# Tuning a minibinder against the toxin CcdB

A methionine on a helix of the bacterial toxin CcdB marks one side of the site covered by this 89-residue minibinder. The site also takes in a hydrophobic strand surface and a loop bearing neighboring leucines.

Target sequence: MEELSRFDVAEYNGVLMVTVESELLPPDPAVVVIPLLPNYPAVRHLNPELEHDGQHLVLATRLIAAVRRAGLRRVGTVADQGDLVTKAVDVLMAGV

Starting binder: SNVDVEKVIIKPIGDEPIPLFAAIVRFSNGRRRILFITGEGLENFIKRIFGEEEYEKLVEKLDKLSEEERMELLGEVLKEALKKKLANQ

In silico complex, binder last:
């Protein structure tokens, strides 16, 4: 099973995902992910634009979901942009 | 001063492909953390901290509650579980 770290980028069924794991909870057989999409509307703070592999992609924060770890293939990381991901999650949960 | 878990609010996030919840954890110093957890993950964490017998008793209680009451009870249970985990060095 491929190891995943917080803010890794992984492919799931042809879609790029950012992993957002919690450190306080024991390992979960599912991985929490947010899609990175090329044609998704950017929204300041909530749906930030991230750079990955020379592309600008939008974090679709409202599409946060859990998927089985076995379905993920790690292809990179956006940990250097982790503050944008954390802010997006904060806005998602505060804006409700 | 000592920092402790003050409150946990659980909100459902979505059901597909795997049911997902957010736990909004507030600490006594005013900080908060957002933890994402599946229904299976929550069950496993509660069993790990309190044991299967206490989990089964919890399920019986939950069966008798409204959805809002269930989320409130799960928040209290998760609060106690986190307090025990953090105290466990």
């Amino acid at each position: 099973m491929e190891e995943l770290s917080r803010f890794d980028v992984a492919e799931y069924n042809g879609v790029l995902m950012v992993t957002v794991e919690s450190e306080l909870l024991p390992p979960d057989p599912a991985v929490v992910v947010i899609p990175l999409l090329p044609n998704y509307p950017a929204v300041r703070h909530l749906n930030p634009e991230l750079e990955h592999d020379g592309q600008h992609l939008v974090l679709a924060t409202r599409l946060i979901a859990a998927v089985r770890r076995a379905g993920l293939r790690r292809v990179g990381t956006v940990a250097d942009q982790g503050d944008l991901v954390t802010k997006a999650v904060d806005v998602l949960m505060a804006g409700v | 001063s000592n920092v402790d878990v003050e409150k946990v609010i659980i909100k459902p996030i979505g059901d597909e492909p795997i049911p997902l919840f957010a736990a909004i954890v507030r600490f006594s110093n005013g900080r908060r953390r957002i933890l994402f957890i599946t229904g299976e993950g929550l069950e496993n964490f509660i069993k790990r901290i309190f044991g299967e017998e206490e989990y089964e008793k919890l399920v019986e209680k939950l069966d008798k509650l409204s959805e809002e009451e269930r989320m409130e009870l799960l928040g209290e249970v998760l609060k106690e579980a986190l307090k025990k985990k953090l105290a466990n060095q």

All structures and binding effects described here were computed, and none was measured. Each trial was built on, and compared with, the best design so far, called the reference.

## 1. F36Y and I37L

F36Y with I37L was flagged for a large predicted affinity loss. Binder F36 had rested against target V32, I64 and V89, and binder I37 against target L25. The variant could not be placed reliably. A hydroxyl may be unwelcome in that greasy patch, but neither mutation was tested alone.

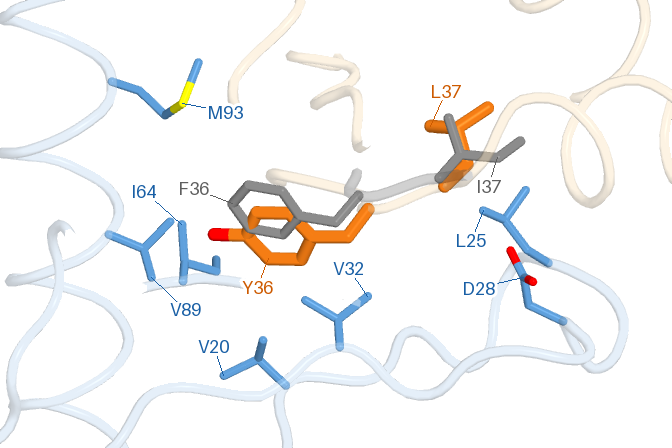
F36Y and I37L near target L25, V32, I64 and V89, with old side chains gray, new ones orange and target residues blue. These views use one predicted model apiece and draw its polar contacts as dashes; the text goes by what most predictions agree on, which may be fewer bonds.

## 2. I37M and T38Y

Following I37M and T38Y, predicted affinity decreased sharply. Binder I37 had touched target L25, while binder T38 hydrogen-bonded to target D28. No trustworthy pose emerged; possibly tyrosine was too long to replace threonine as the aspartate's partner.

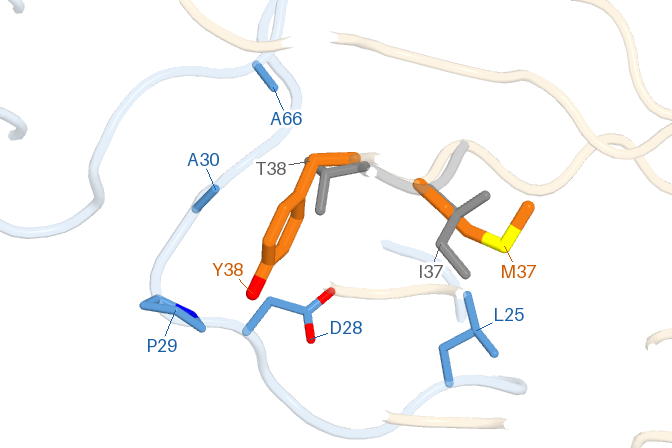
T38Y and I37M near target L25 and D28.

## 3. F36W and G41Q

With F36W and G41Q, modelled affinity fell. Binder W36 kept the phenylalanine's partners and added target E21 and M93. Binder Q41 hydrogen-bonded to target D28, which glycine had only grazed. However, binder L20, I34 and L35 lost target I64, V89 and S22 respectively, suggesting that the added bulk disturbed nearby packing.

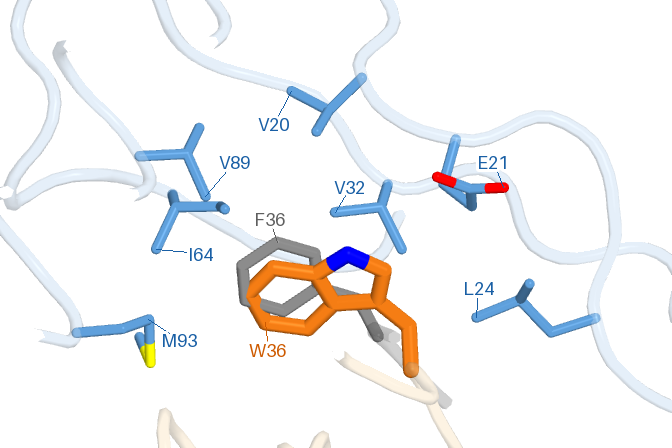
F36W among target E21, V32, I64, V89 and M93.

## 4. L35T and T38H

The affinity of the L35T, T38H variant was estimated to be far below the reference's. Binder L35 had covered target S22, L24 and L25, and binder T38 had bonded to target D28. The new pose was uncertain, so damage to either interaction remained a guess.

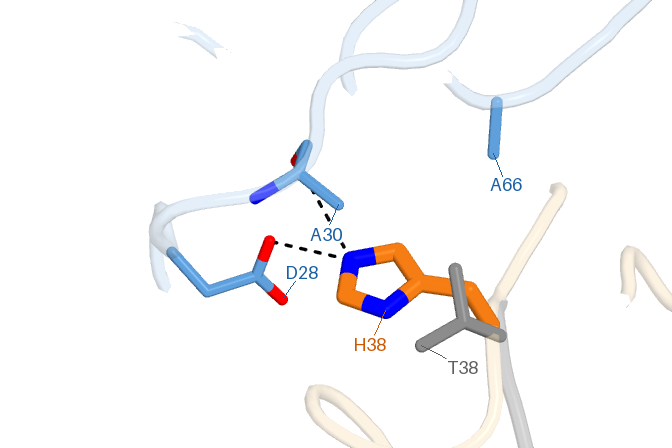
T38H near target D28, A30 and A66.

## 5. G14R

With G14R in place, the reference was predicted to be outperformed. Glycine, in the binder's first strand, had made no lasting contact. Arginine lay against target L63 and A65 and hydrogen-bonded to the backbone of target R62 and I64. Its long, donor-rich side chain probably suited exposed carbonyls there. Binder I24 also gained target V96. G14R was carried forward.

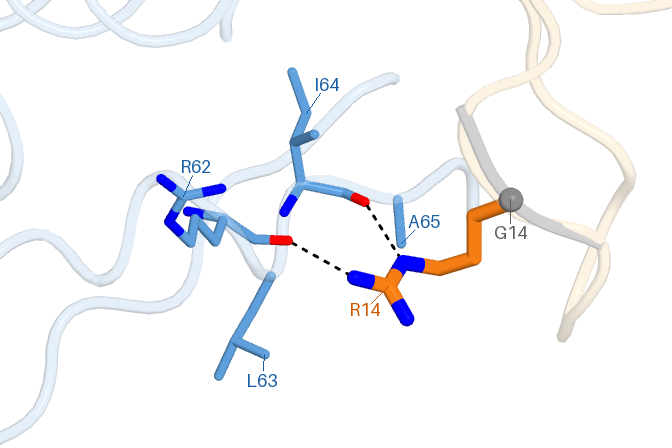
G14R beside target R62, L63, I64 and A65.

## 6. L35P and D63E

L35P with D63E was flagged for a predicted affinity gain. Binder P35 kept target L24 and L25 but released S22; binder position 63, in the second helix, had no steady contact either way. Binder V25 and F27 gained target L24, and binder I18 formed a backbone-to-backbone hydrogen bond with target A66, although some packing on target M93 and V89 disappeared. Proline may have set the loop in a favorable shape, but it was not isolated. Both mutations were kept.

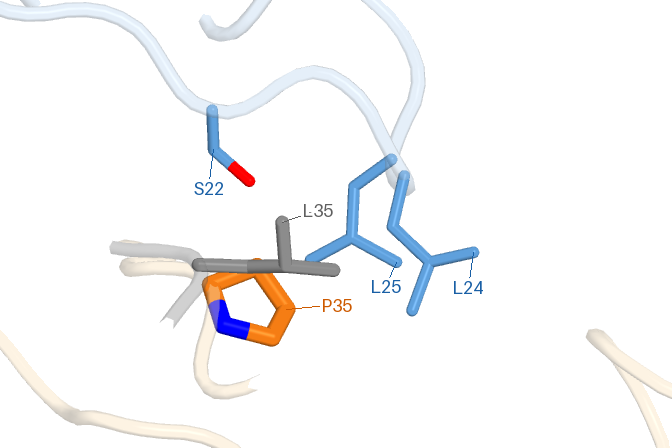
L35P near target S22, L24 and L25.

## 7. P35L and L82I

Following P35L and L82I, computed affinity decreased. Binder L35 still met target L24 and L25, but position 82, in the binder's third helix, lost target L25. Binder I18's backbone bond to target A66 also vanished. Either mutation could have been responsible, and renewed packing on target M93 did not compensate.

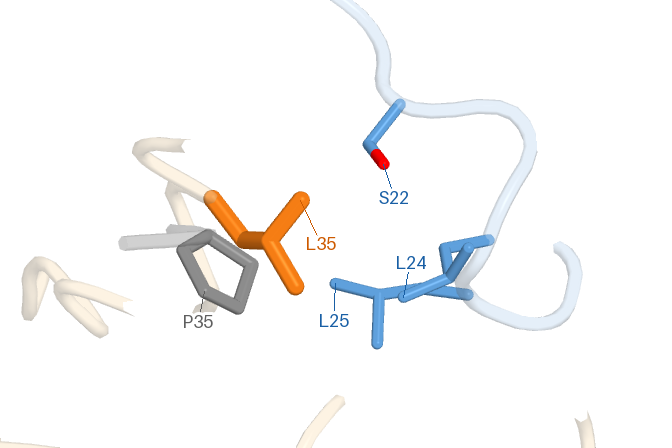
P35L near target S22, L24 and L25.

## 8. L82V

With L82V alone, predicted affinity fell. The shorter binder side chain traded target L25 for L24. Since isoleucine had also lost L25, leucine's shape probably reached it better than a beta-branched residue could.

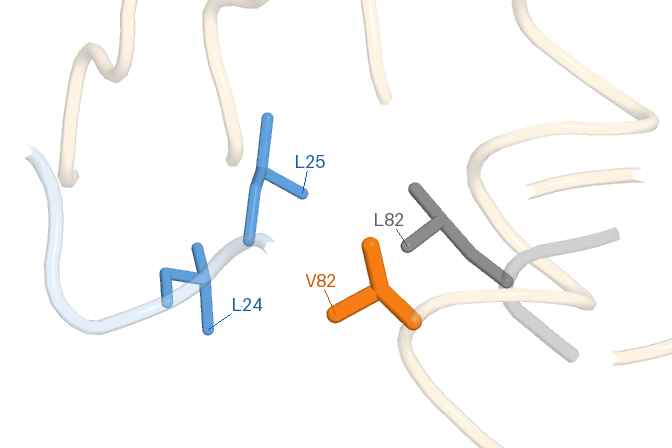
L82V beside target L24 and L25.

## 9. R14W

The R14W variant's affinity was estimated to be much lower than the reference's. No dependable pose was found. Tryptophan's rigid ring presumably could not reproduce the arginine's hydrogen bonds to the backbone of target R62 and I64.

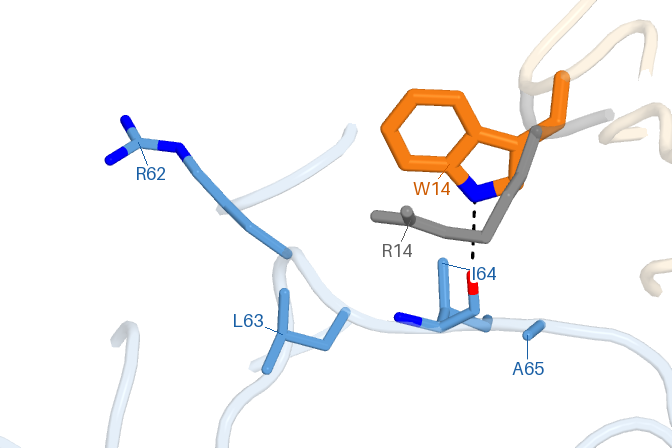
R14W near target R62, L63, I64 and A65.

## 10. L20V and E40W

Against L20V with E40W, the reference was expected to remain by far the better binder. In the binder's second strand, V20 no longer reached target I64. Binder W40 lay against target P29, A30 and R68 but lacked the glutamate's salt bridge to R68. Binder I18's backbone bond was lost too, and any of these losses could have mattered.

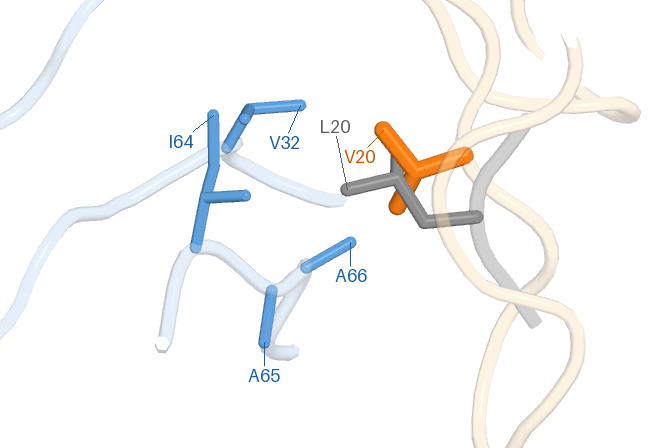
L20V near target V32, I64, A65 and A66.

## 11. K11R

K11R was flagged as making little difference to predicted affinity. Both binder side chains leaned on target V96, which either aliphatic stem could presumably do. K11 stayed.

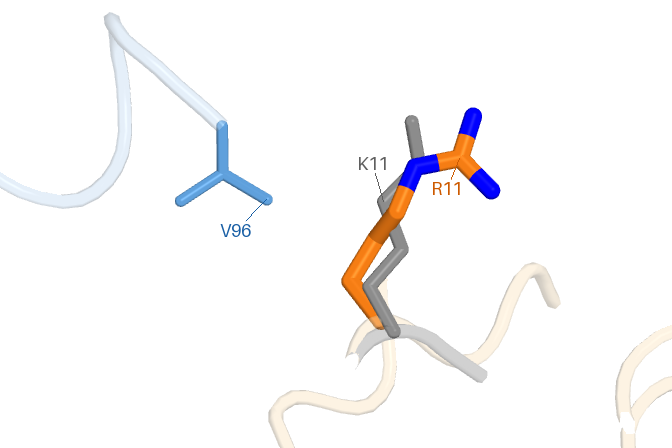
K11R beside target V96.

## 12. I34T

Following I34T, modelled affinity increased over the reference. This binder loop residue kept target M93, and its backbone gained a hydrogen bond to target E23. Binder R33 and P35 also settled against E23. The smaller, more polar threonine may have let the loop approach that glutamate. I34T joined the reference.

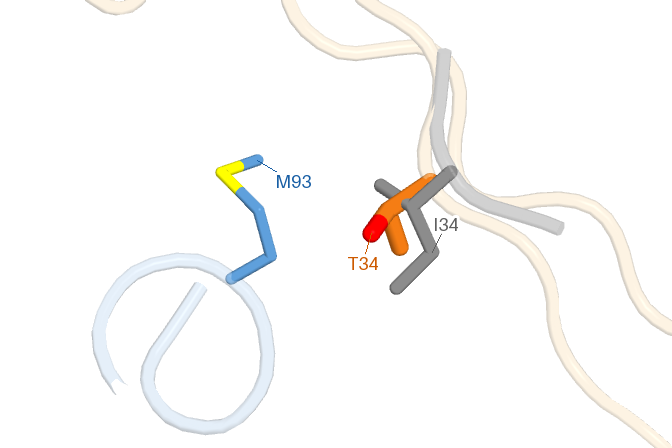
I34T beside target M93.

## 13. E56K

With E56K, predicted affinity stayed about where it was. Neither residue, in the binder's second helix, made steady contact with the target, which probably explains why reversing the charge mattered little. It was not kept.

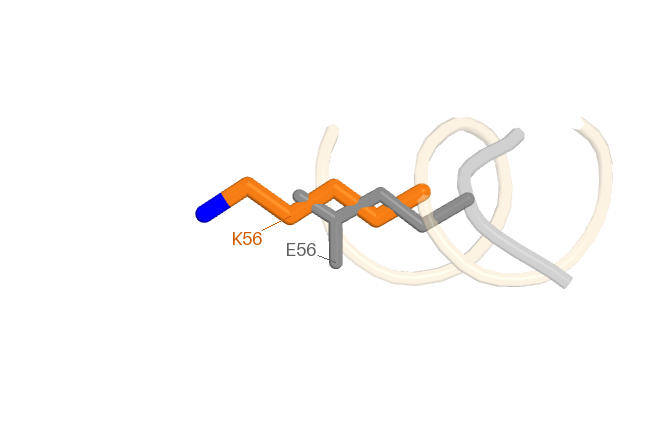
E56K, with no target residue near enough to draw.

## 14. I24V and P35V

The affinity of the I24V, P35V variant was estimated to be far below the reference's. Binder V24 lost target V96 and only brushed M93. Binder V35 kept target L24 and L25 but exchanged E23 for S22. As in trial 7, replacing proline coincided with losing binder I18's backbone bond and binder V25's contact with target L24. That hinted at a shaping role, though both trials included another mutation.

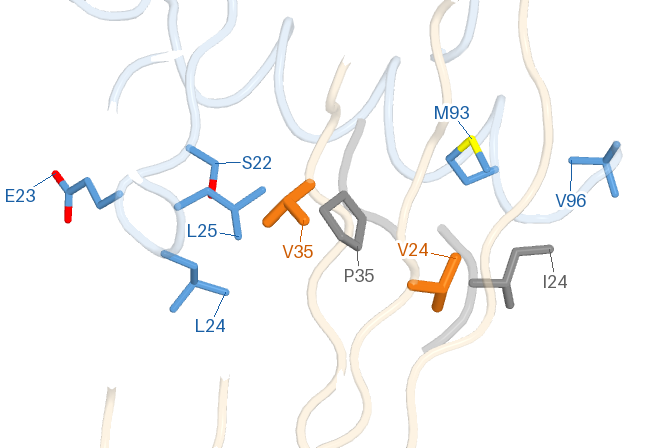
P35V and I24V near target E23, L24, L25, M93 and V96.

## 15. T34A and E40R

Had T34A and E40R gone ahead, the reference would have been the better binder, by prediction. Binder A34 kept target M93 but lost the bond to E23. Binder R40 kept target P29, but the salt bridge with target R68 was gone, and the like charges may have repelled. The two effects were not separated.

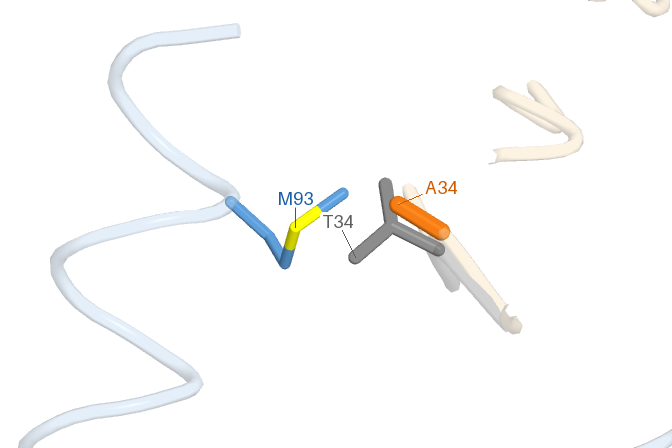
T34A beside target M93.

## 16. L20Y

L20Y was flagged for a large predicted affinity loss. Tyrosine kept target V32, I64, A65 and A66 and even hydrogen-bonded to the I64 backbone. Yet binder I18 lost its backbone bond, binder P17 left target V67, and binder R33 stopped packing against target E23. The ring may have wedged its neighbors out of position.

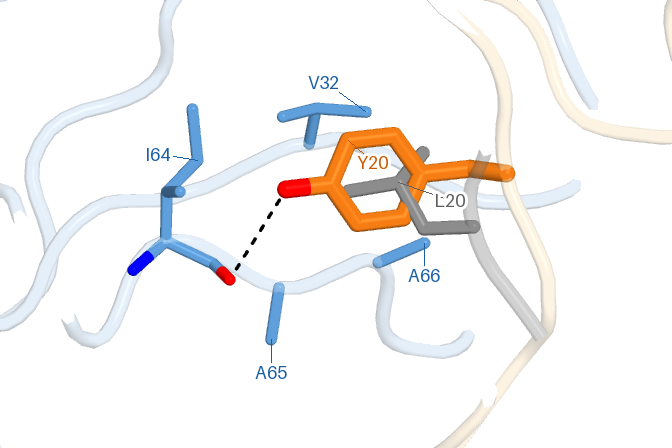
L20Y among target V32, I64, A65 and A66.

## 17. G41H

Following G41H, computed affinity decreased steeply. Glycine, in the binder's first helix, had just skimmed target D28 and P29, and the variant had no convincing pose. Space was probably too tight for a ring, although flexible glutamine had found room in the weaker-predicted variant of trial 3.

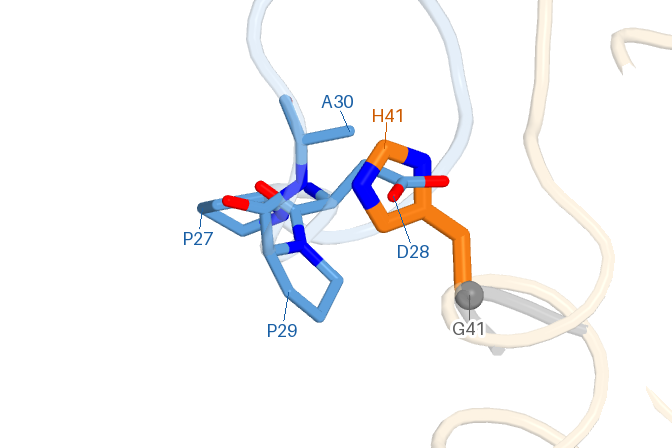
G41H laid onto the reference's pose, near target P27, D28, P29 and A30.

## What CcdB wants from a binder

The best design came from trial 12 and carried G14R, I34T, L35P and D63E. It was predicted to bind far better than the start, with a confidently modelled interface.

Final binder: SNVDVEKVIIKPIRDEPIPLFAAIVRFSNGRRRTPFITGEGLENFIKRIFGEEEYEKLVEKLEKLSEEERMELLGEVLKEALKKKLANQ

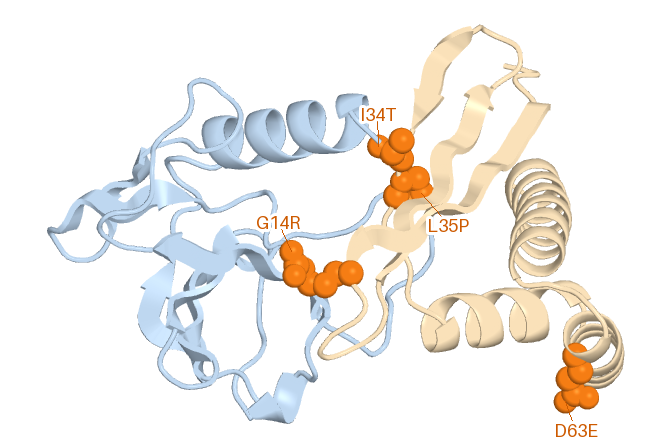
The final complex, with the target pale blue, the binder pale orange and side chains that differ from the start as orange spheres.

The predictions favored a closely fitted hydrophobic center: binder L20 and F36 over target V32 and I64, with F36 also reaching target V89 and M93. Target L24 and L25 were covered by nonpolar binder residues, including P35, I37 and L82.

Around that center, they favored specific polar partners: binder R14 for the backbone of target R62 and I64, binder T34 by target E23, binder T38 at target D28, and an acid at binder position 40 facing target R68. Binder I18's backbone bond to target A66 accompanied the best designs.

They argued against aromatic rings at binder positions 14, 20 and 41, and against shortening binder L82. Changing binder residues 35 to 38, I24 or E40 from their final identities also fared poorly, though only paired mutations tested this. Extra contacts at a mutated position were a poor guide whenever the neighbors lost theirs.